# An antibody Fv against a charged face of an Oscillospiraceae topoisomerase

This site on a topoisomerase from Oscillospiraceae mixes acidic and basic side chains with exposed aromatic rings, spread over helices, strands and loops. A binder has to cover the nonpolar surfaces while compensating the charged groups it removes from water. All structures and binding changes here are computed, not measured in the lab.

Target sequence: MIDRRYNSGEQFVMYSKEEIEAARNTDMVRFLEQHEGFSFKSSDGWLICNEHDSLKINPDRYTWHWYSRNLFGKGAIDWLCKVNGYGFKDAVARLIMRGGEGI

Starting Fv: VH: QVQLVQSGAEVKKPGASVKVSCKASGYFAPGPDYHWVRQAPGQGLEWMGYINPARGYIKYNEKFKGKATMTSDTSASTAYMELSSLRSDDTAVYYCARESLYEYAMAYWGQGTTVTVSS VL: DIVMTQSPSTLSASVGDRVTITCKASQSILNFLAWYQQKPGKAPKLLISDATNLQSGVPSRFSGSGSGTEFTLTISSLQPDDFATYFCQQDYITPFTFGQGTKLEIK

Co-folded model of the target and the binder:
Amino acid sequence: MIDRRYNSGEQFVMYSKEEIEAARNTDMVRFLEQHEGFSFKSSDGWLICNEHDSLKINPDRYTWHWYSRNLFGKGAIDWLCKVNGYGFKDAVARLIMRGGEGI
Amino acid sequence: QVQLVQSGAEVKKPGASVKVSCKASGYFAPGPDYHWVRQAPGQGLEWMGYINPARGYIKYNEKFKGKATMTSDTSASTAYMELSSLRSDDTAVYYCARESLYEYAMAYWGQGTTVTVSS
Amino acid sequence: DIVMTQSPSTLSASVGDRVTITCKASQSILNFLAWYQQKPGKAPKLLISDATNLQSGVPSRFSGSGSGTEFTLTISSLQPDDFATYFCQQDYITPFTFGQGTKLEIK
């Protein structure tokens, strides 16, 4: 149980493997509905964002691609990092504050 | 630190079944997927599917639906794959593999289980 | 299914050479590509994830590049320990298909 990715100098924060797993297993669609206010429709096996029609999510493992922004990733941690500018530590913290699944 | 230990080699006759186990140690969370990959003699790698023990869902490569059945036992930190109605062309090494906490690629691999099907 | 095609199928090179292996996807896989090394009788070993991310403990002479449909694995100065078969794999859309492999033989 070693958190290899933080040393802020202000406060030493350790995440257990279970906490990182909870963040990783975040329901991506529910997260985006709550965090960004997005809604989604199903089309040809993909979830297409109604607010941004160039954003699609593969519901199988939540890979996502935002074509107009040329951004892509896997799951909610990667979204927070690439779209919202979080560091990994802060992305994990954001996702586990409410149990990850209920964001 | 994470180790995946698979059950031993099996020699089977056509029509039989075999169940391969993959026990994880050093990492016990239900989380990352277990993947199963086969390699026939002298051949490349072929992805068979994955099971996510935390969410309880399974995705098979369509080629192996009806042939393979994947299960897991979270309390034993063990994934299983059963192959049914074995044929000689099921002879292969079967690997389990698992993702790391930080990325989705298969970072940890079992040693492989050789299944030989001969008439 | 997304077809992953590696080239060459077999590559012979000398110690110290710069070696490049190419992997081509039948449709865009963004950067969701991994490279594995496999030695005879052993399980594959992950070298690179997400096209370019070198795994811990893998020598820095290994590097990956590419996105979309074309990817390369480069060994900048070939060492005797690099004698192996190399596979690419896409992990964008199931089934997560592998390339057919490239056998690297050292002269």

Numbering runs sequentially along each chain rather than by an antibody scheme. Binder residues carry VH or VL, and numbered residues without a chain label are the target's. Each design edits the parent, meaning the best design so far.

## The aromatic residues of CDR-H3 and CDR-L3

Applied to the starting Fv, VH Y104D is predicted to be detrimental to binding. The tyrosine lies against target Arg24, Arg61 and Lys74, whereas aspartate offers only a salt bridge to Arg24. The bridges from VH Glu99 to Arg24 and VL Asp50 to Lys74 also disappear. An acid looks complementary to this basic cluster, but it probably competes with existing partners while giving up the ring's packing. The parent stays.

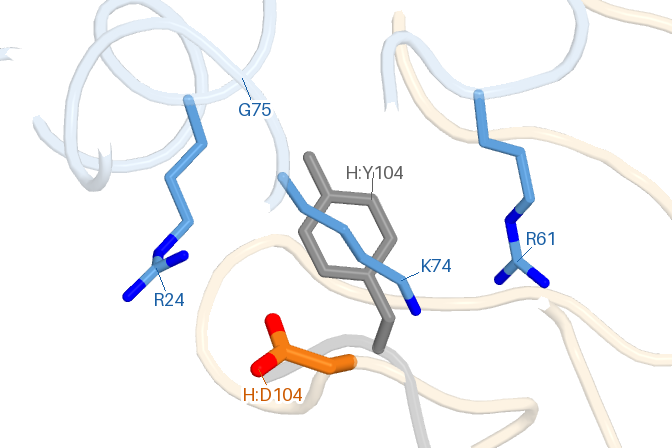
VH Y104D, with the old side chain in gray, the new one in orange, and target Arg24, Arg61 and Lys74 in blue. These views use one predicted model apiece and draw its polar contacts as dashes; the description keeps to bonds found in a majority of the models.

In our computational screen, VL Y92N is predicted to weaken binding. The parent's tyrosine rests on Trp46 and Thr63 in the target's strands. Asparagine cannot be placed reliably, so its contacts are unknown, though a small amide is unlikely to replace that aromatic surface. Tyrosine is kept.

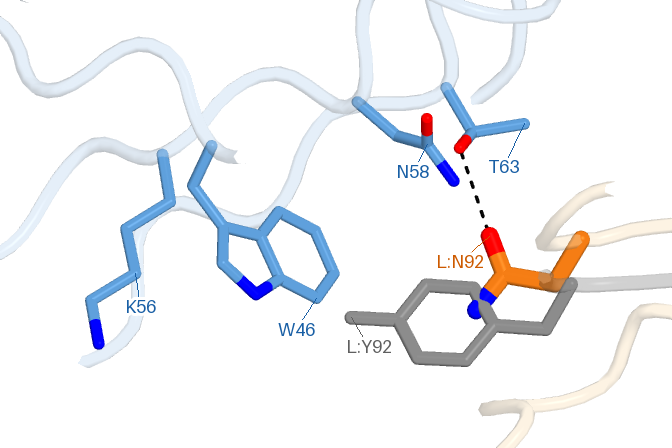
VL Y92N with target Trp46, Lys56, Asn58 and Thr63.

VH Y102F is expected to leave affinity for the target intact. Without its hydroxyl, the ring loses Arg5 but still meets Ile20 and Phe88, suggesting that the hydrophobic contact is what counts. Elsewhere, VH Tyr57 gains a hydrogen bond to Asp60. The edit is not carried forward.

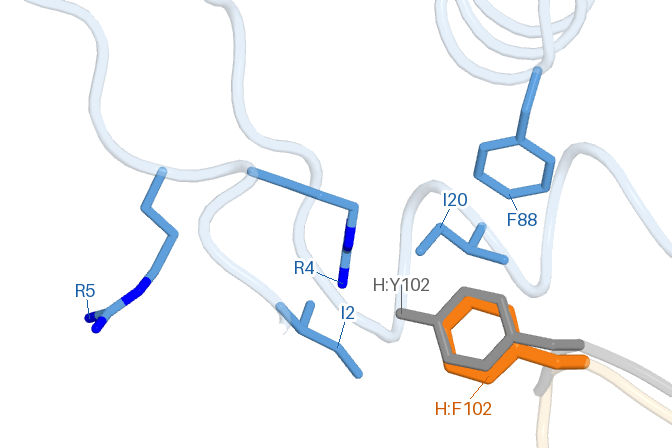
VH Y102F with target Arg5, Ile20 and Phe88.

## Around target Asp60 and Arg61

Predicted binding places VH Y57K above the parent. This CDR-H2 tyrosine has no stable target contact, while lysine lies along Asp60, forms a salt bridge with it and hydrogen-bonds to the Pro59 backbone. VH Tyr104 loses its packing against Arg61. A flexible cation suits an exposed acid, although the gain could also come from removing the tyrosine. This design becomes the parent.

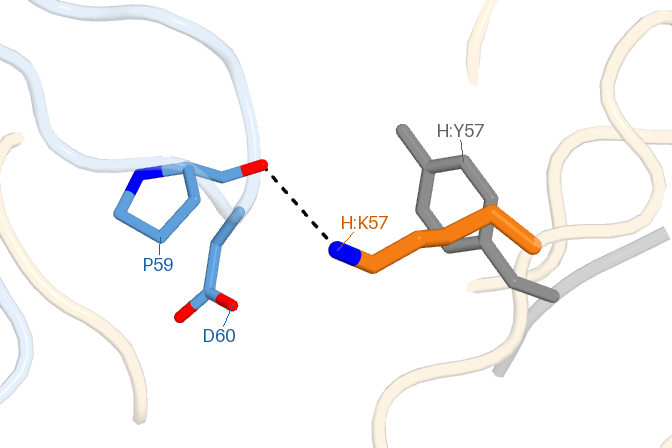
VH Y57K with target Pro59 and Asp60.

Applied to this parent, VL F96L is predicted to be beneficial for binding. Both side chains sit against Arg61, and the differences appear around them: VL Asp91 gains a salt bridge to Arg61, VL Thr94 settles against Asp60, and the VH Glu103 backbone hydrogen-bonds to Arg24. The smaller leucine may give the arginine room to reach an acidic partner. The edit is carried forward.

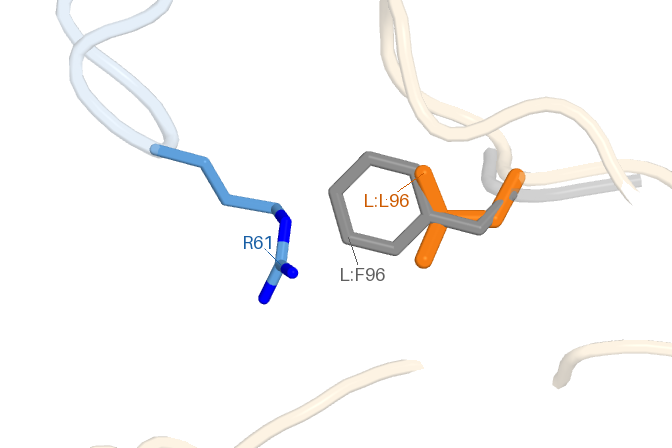
VL F96L with target Arg61.

## CDR-H3 and CDR-L1

The screen predicts unchanged binding for VH A105S. Neither alanine nor serine makes a lasting contact with the target, so the added hydroxyl has no evident partner there. Alanine stays.

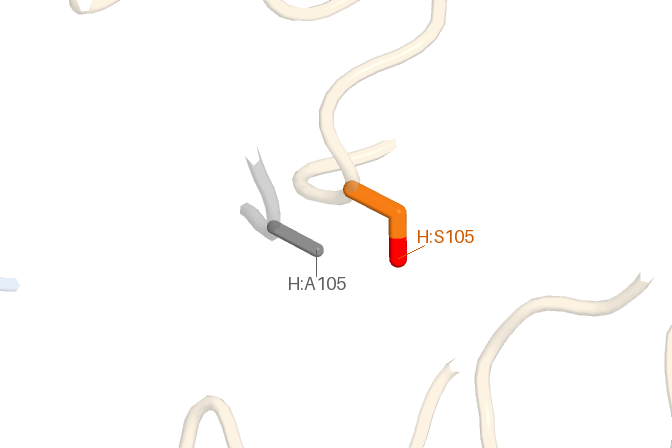
VH A105S, with no target residue close enough to be drawn.

VL L30V is expected to preserve affinity. Valine touches His65 and Phe72 as leucine does, and VL Tyr92 picks up a hydrogen bond to His65. These rings seem to accept either branched aliphatic side chain. The parent keeps leucine.

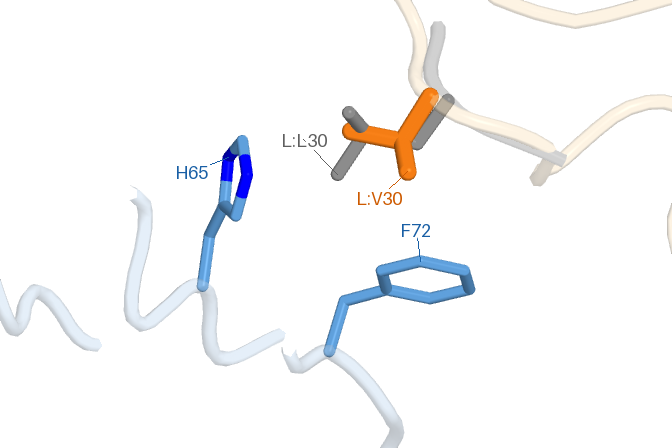
VL L30V with target His65 and Phe72.

## CDR-H1 and CDR-H2

The prediction for VH P30I puts it level with the parent. Proline only grazes Glu21, whereas isoleucine, which has the amide hydrogen that proline lacks, makes a backbone hydrogen bond to it. VL Thr94 replaces VL Leu96 against Arg61, and VL Asp91 loses its backbone bond to Lys74. These changes may cancel, and the edit is set aside.

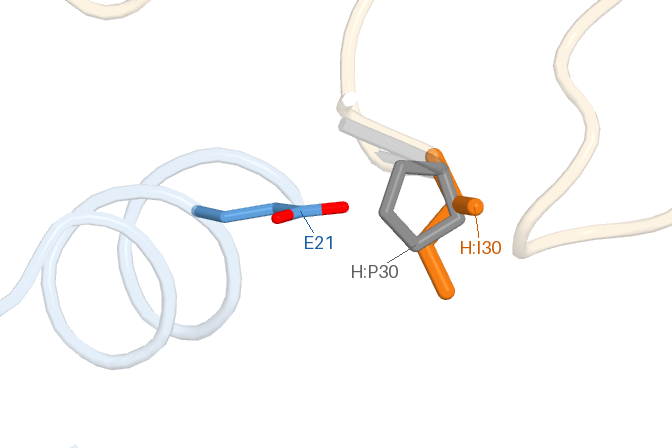
VH P30I with target Glu21.

Applied to the same parent, VH K57T is predicted to be neutral for binding. Lysine's salt bridge to Asp60 goes, and threonine makes no steady contact in its place. The bridge therefore appears dispensable, and the earlier gain here may owe more to losing the bulky tyrosine than to adding a charge. Lysine is retained.

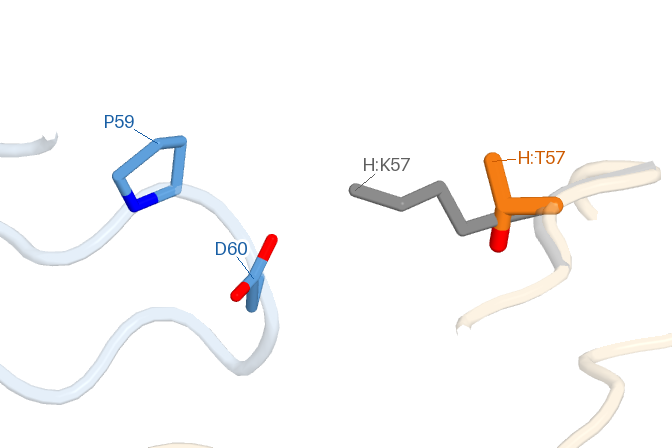
VH K57T with target Pro59 and Asp60.

In the screen, VH P32L is predicted to strengthen binding. Proline brushes Glu21 in the parent, and leucine lightly touches both Glu21 and Arg24, while VL Leu96 loses contact with Arg61. These contacts do not explain the gain, though releasing proline's backbone constraint might help the loop settle. This design becomes the parent.

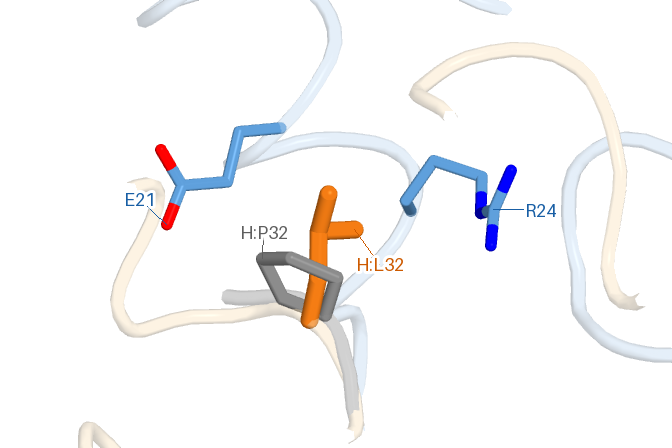
VH P32L with target Glu21 and Arg24.

VH Y27D is expected to leave affinity about where it is. Tyrosine spans Lys17, Glu18 and Glu21 on the target helix and hydrogen-bonds to Glu21. Aspartate trades this for a salt bridge to Lys17, but also sits near the like charge of Glu18. Attraction plausibly offsets the repulsion and lost packing. Tyrosine stays.

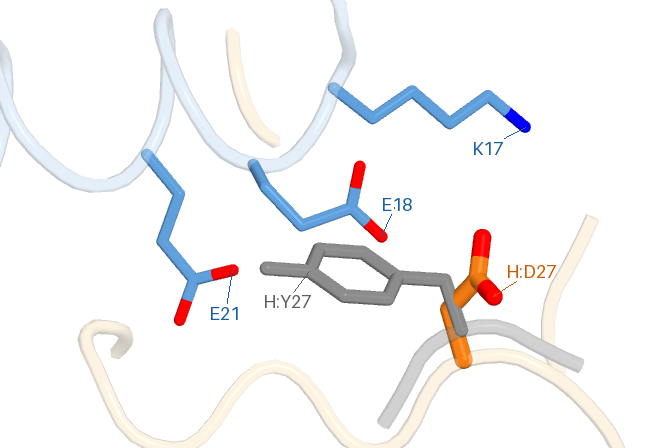
VH Y27D with target Lys17, Glu18 and Glu21.

Computed binding places VH L32W below the parent. Tryptophan presses against Glu21 and Arg24, which leucine only skims, but VH Leu101 loses its contact with Glu21 and VL Asp91 its backbone bond to Lys74. The large indole seems to gain its own contacts at the expense of others. Leucine is kept.

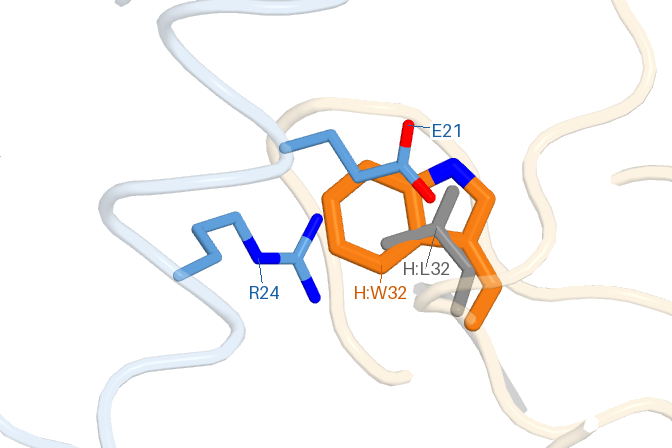
VH L32W with target Glu21 and Arg24.

Applied to this binder, VH P30V is predicted to be neutral for binding. Like isoleucine, valine turns a glancing contact with Glu21 into a backbone hydrogen bond. VH Tyr104 also gains a hydrogen bond to Arg24, and VL Leu96 returns to Arg61. The added contacts bring no clear benefit, perhaps because the new hydrogen bonds merely replace bonds to water. Proline stays.

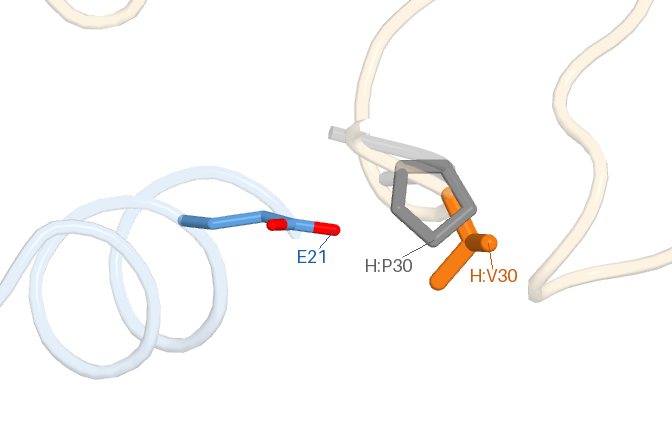
VH P30V with target Glu21.

Our screen predicts that VH R55Y leaves binding unchanged. Arginine hydrogen-bonds to Asn25 and lies against both it and Tyr62, while tyrosine keeps only the packing with Asn25. The VH Gly31 backbone gains a bond to Asn25, and VH Leu32 closes on Glu21. Hydrogen bonds from VH His35 to Arg61 and from the VH Ser100 backbone to Arg24 are lost. The exchange appears even, and arginine is retained.

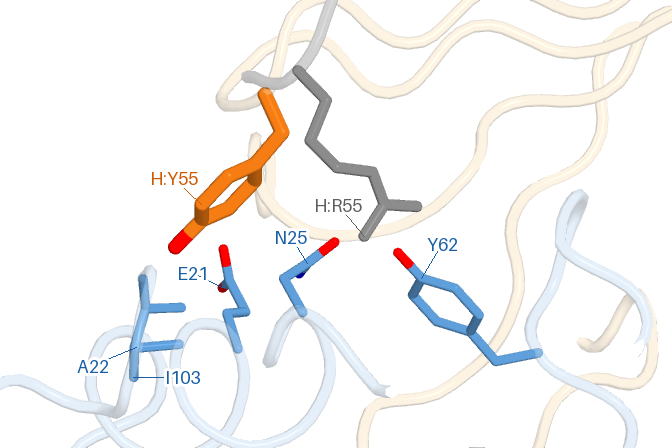
VH R55Y with target Glu21, Asn25 and Tyr62.

## Beside target Arg61 and Lys17

VH H35Q is expected to leave affinity intact. Histidine hydrogen-bonds to Arg61, which glutamine hardly reaches. That bond may matter little because the arginine also has acidic partners in the binder. The parent is unchanged.

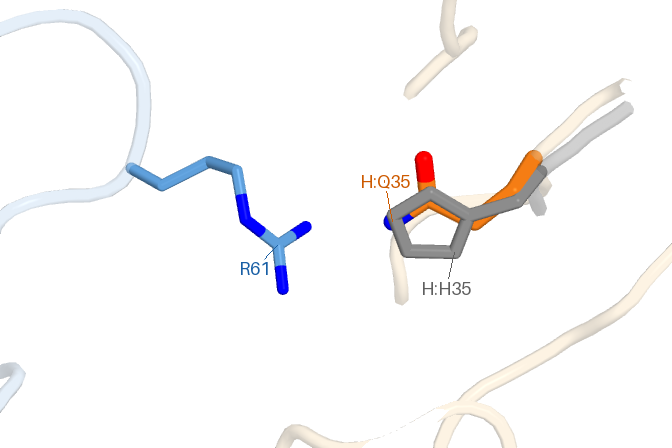
VH H35Q with target Arg61.

Modelled binding places VH L101D level with the parent. This CDR-H3 leucine contacts Lys17 and Glu21. Aspartate gives up Glu21 but stays against Lys17 and adds a salt bridge to it, and the backbone bond to Arg24 persists. VH Leu32 now lies against Glu21, which may help compensate. The edit is not kept.

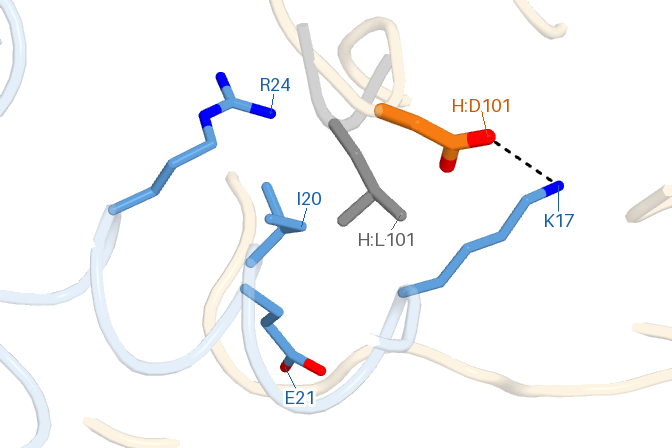
VH L101D with target Lys17, Glu21 and Arg24.

## The whole interface

The best design combines VH P32L, VH Y57K and VL F96L. Its predicted binding is far better than that of the starting Fv, and its interface is modelled with confidence.

Final Fv: VH: QVQLVQSGAEVKKPGASVKVSCKASGYFAPGLDYHWVRQAPGQGLEWMGYINPARGKIKYNEKFKGKATMTSDTSASTAYMELSSLRSDDTAVYYCARESLYEYAMAYWGQGTTVTVSS VL: DIVMTQSPSTLSASVGDRVTITCKASQSILNFLAWYQQKPGKAPKLLISDATNLQSGVPSRFSGSGSGTEFTLTISSLQPDDFATYFCQQDYITPLTFGQGTKLEIK

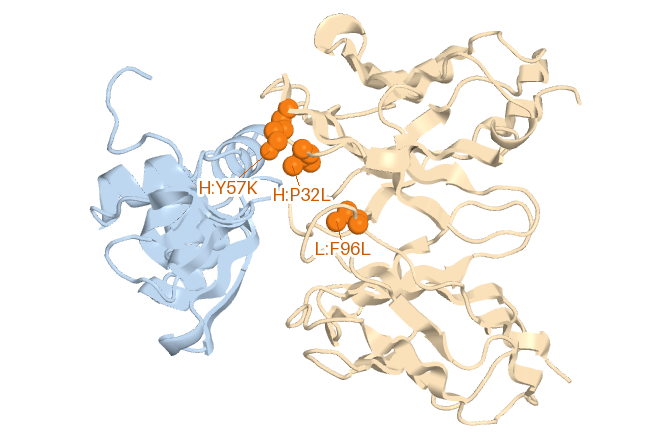
The final complex, with the target in pale blue, the binder in pale orange, and the side chains changed by VH P32L, VH Y57K and VL F96L as orange spheres.

The predictions favor aromatic packing surrounded by paired charges. Tyrosine is preferred to the small polar replacements tried at VH 104, against Arg24 and Lys74, and at VL 92, against Trp46 and Thr63. Either tyrosine or phenylalanine serves at VH 102, over Ile20 and Phe88. In the modelled complex, VL Phe32 covers the strand around Phe72, while VH Asp33, VH Glu99 and VL Asp91 together pair with Arg24, Arg61 and Lys74, although no edit tests these binder positions.

Elsewhere, the predictions favor moderate size: leucine over proline or tryptophan at VH 32, leucine over phenylalanine at VL 96, and lysine or threonine in place of tyrosine at VH 57. Aspartate is tolerated near Lys17, at VH 27 or VH 101, without a predicted gain. The changes to avoid are an acid at VH 104, a small amide at VL 92 and an oversized ring at VH 32, and a new salt bridge or hydrogen bond alone is no reason to expect tighter binding.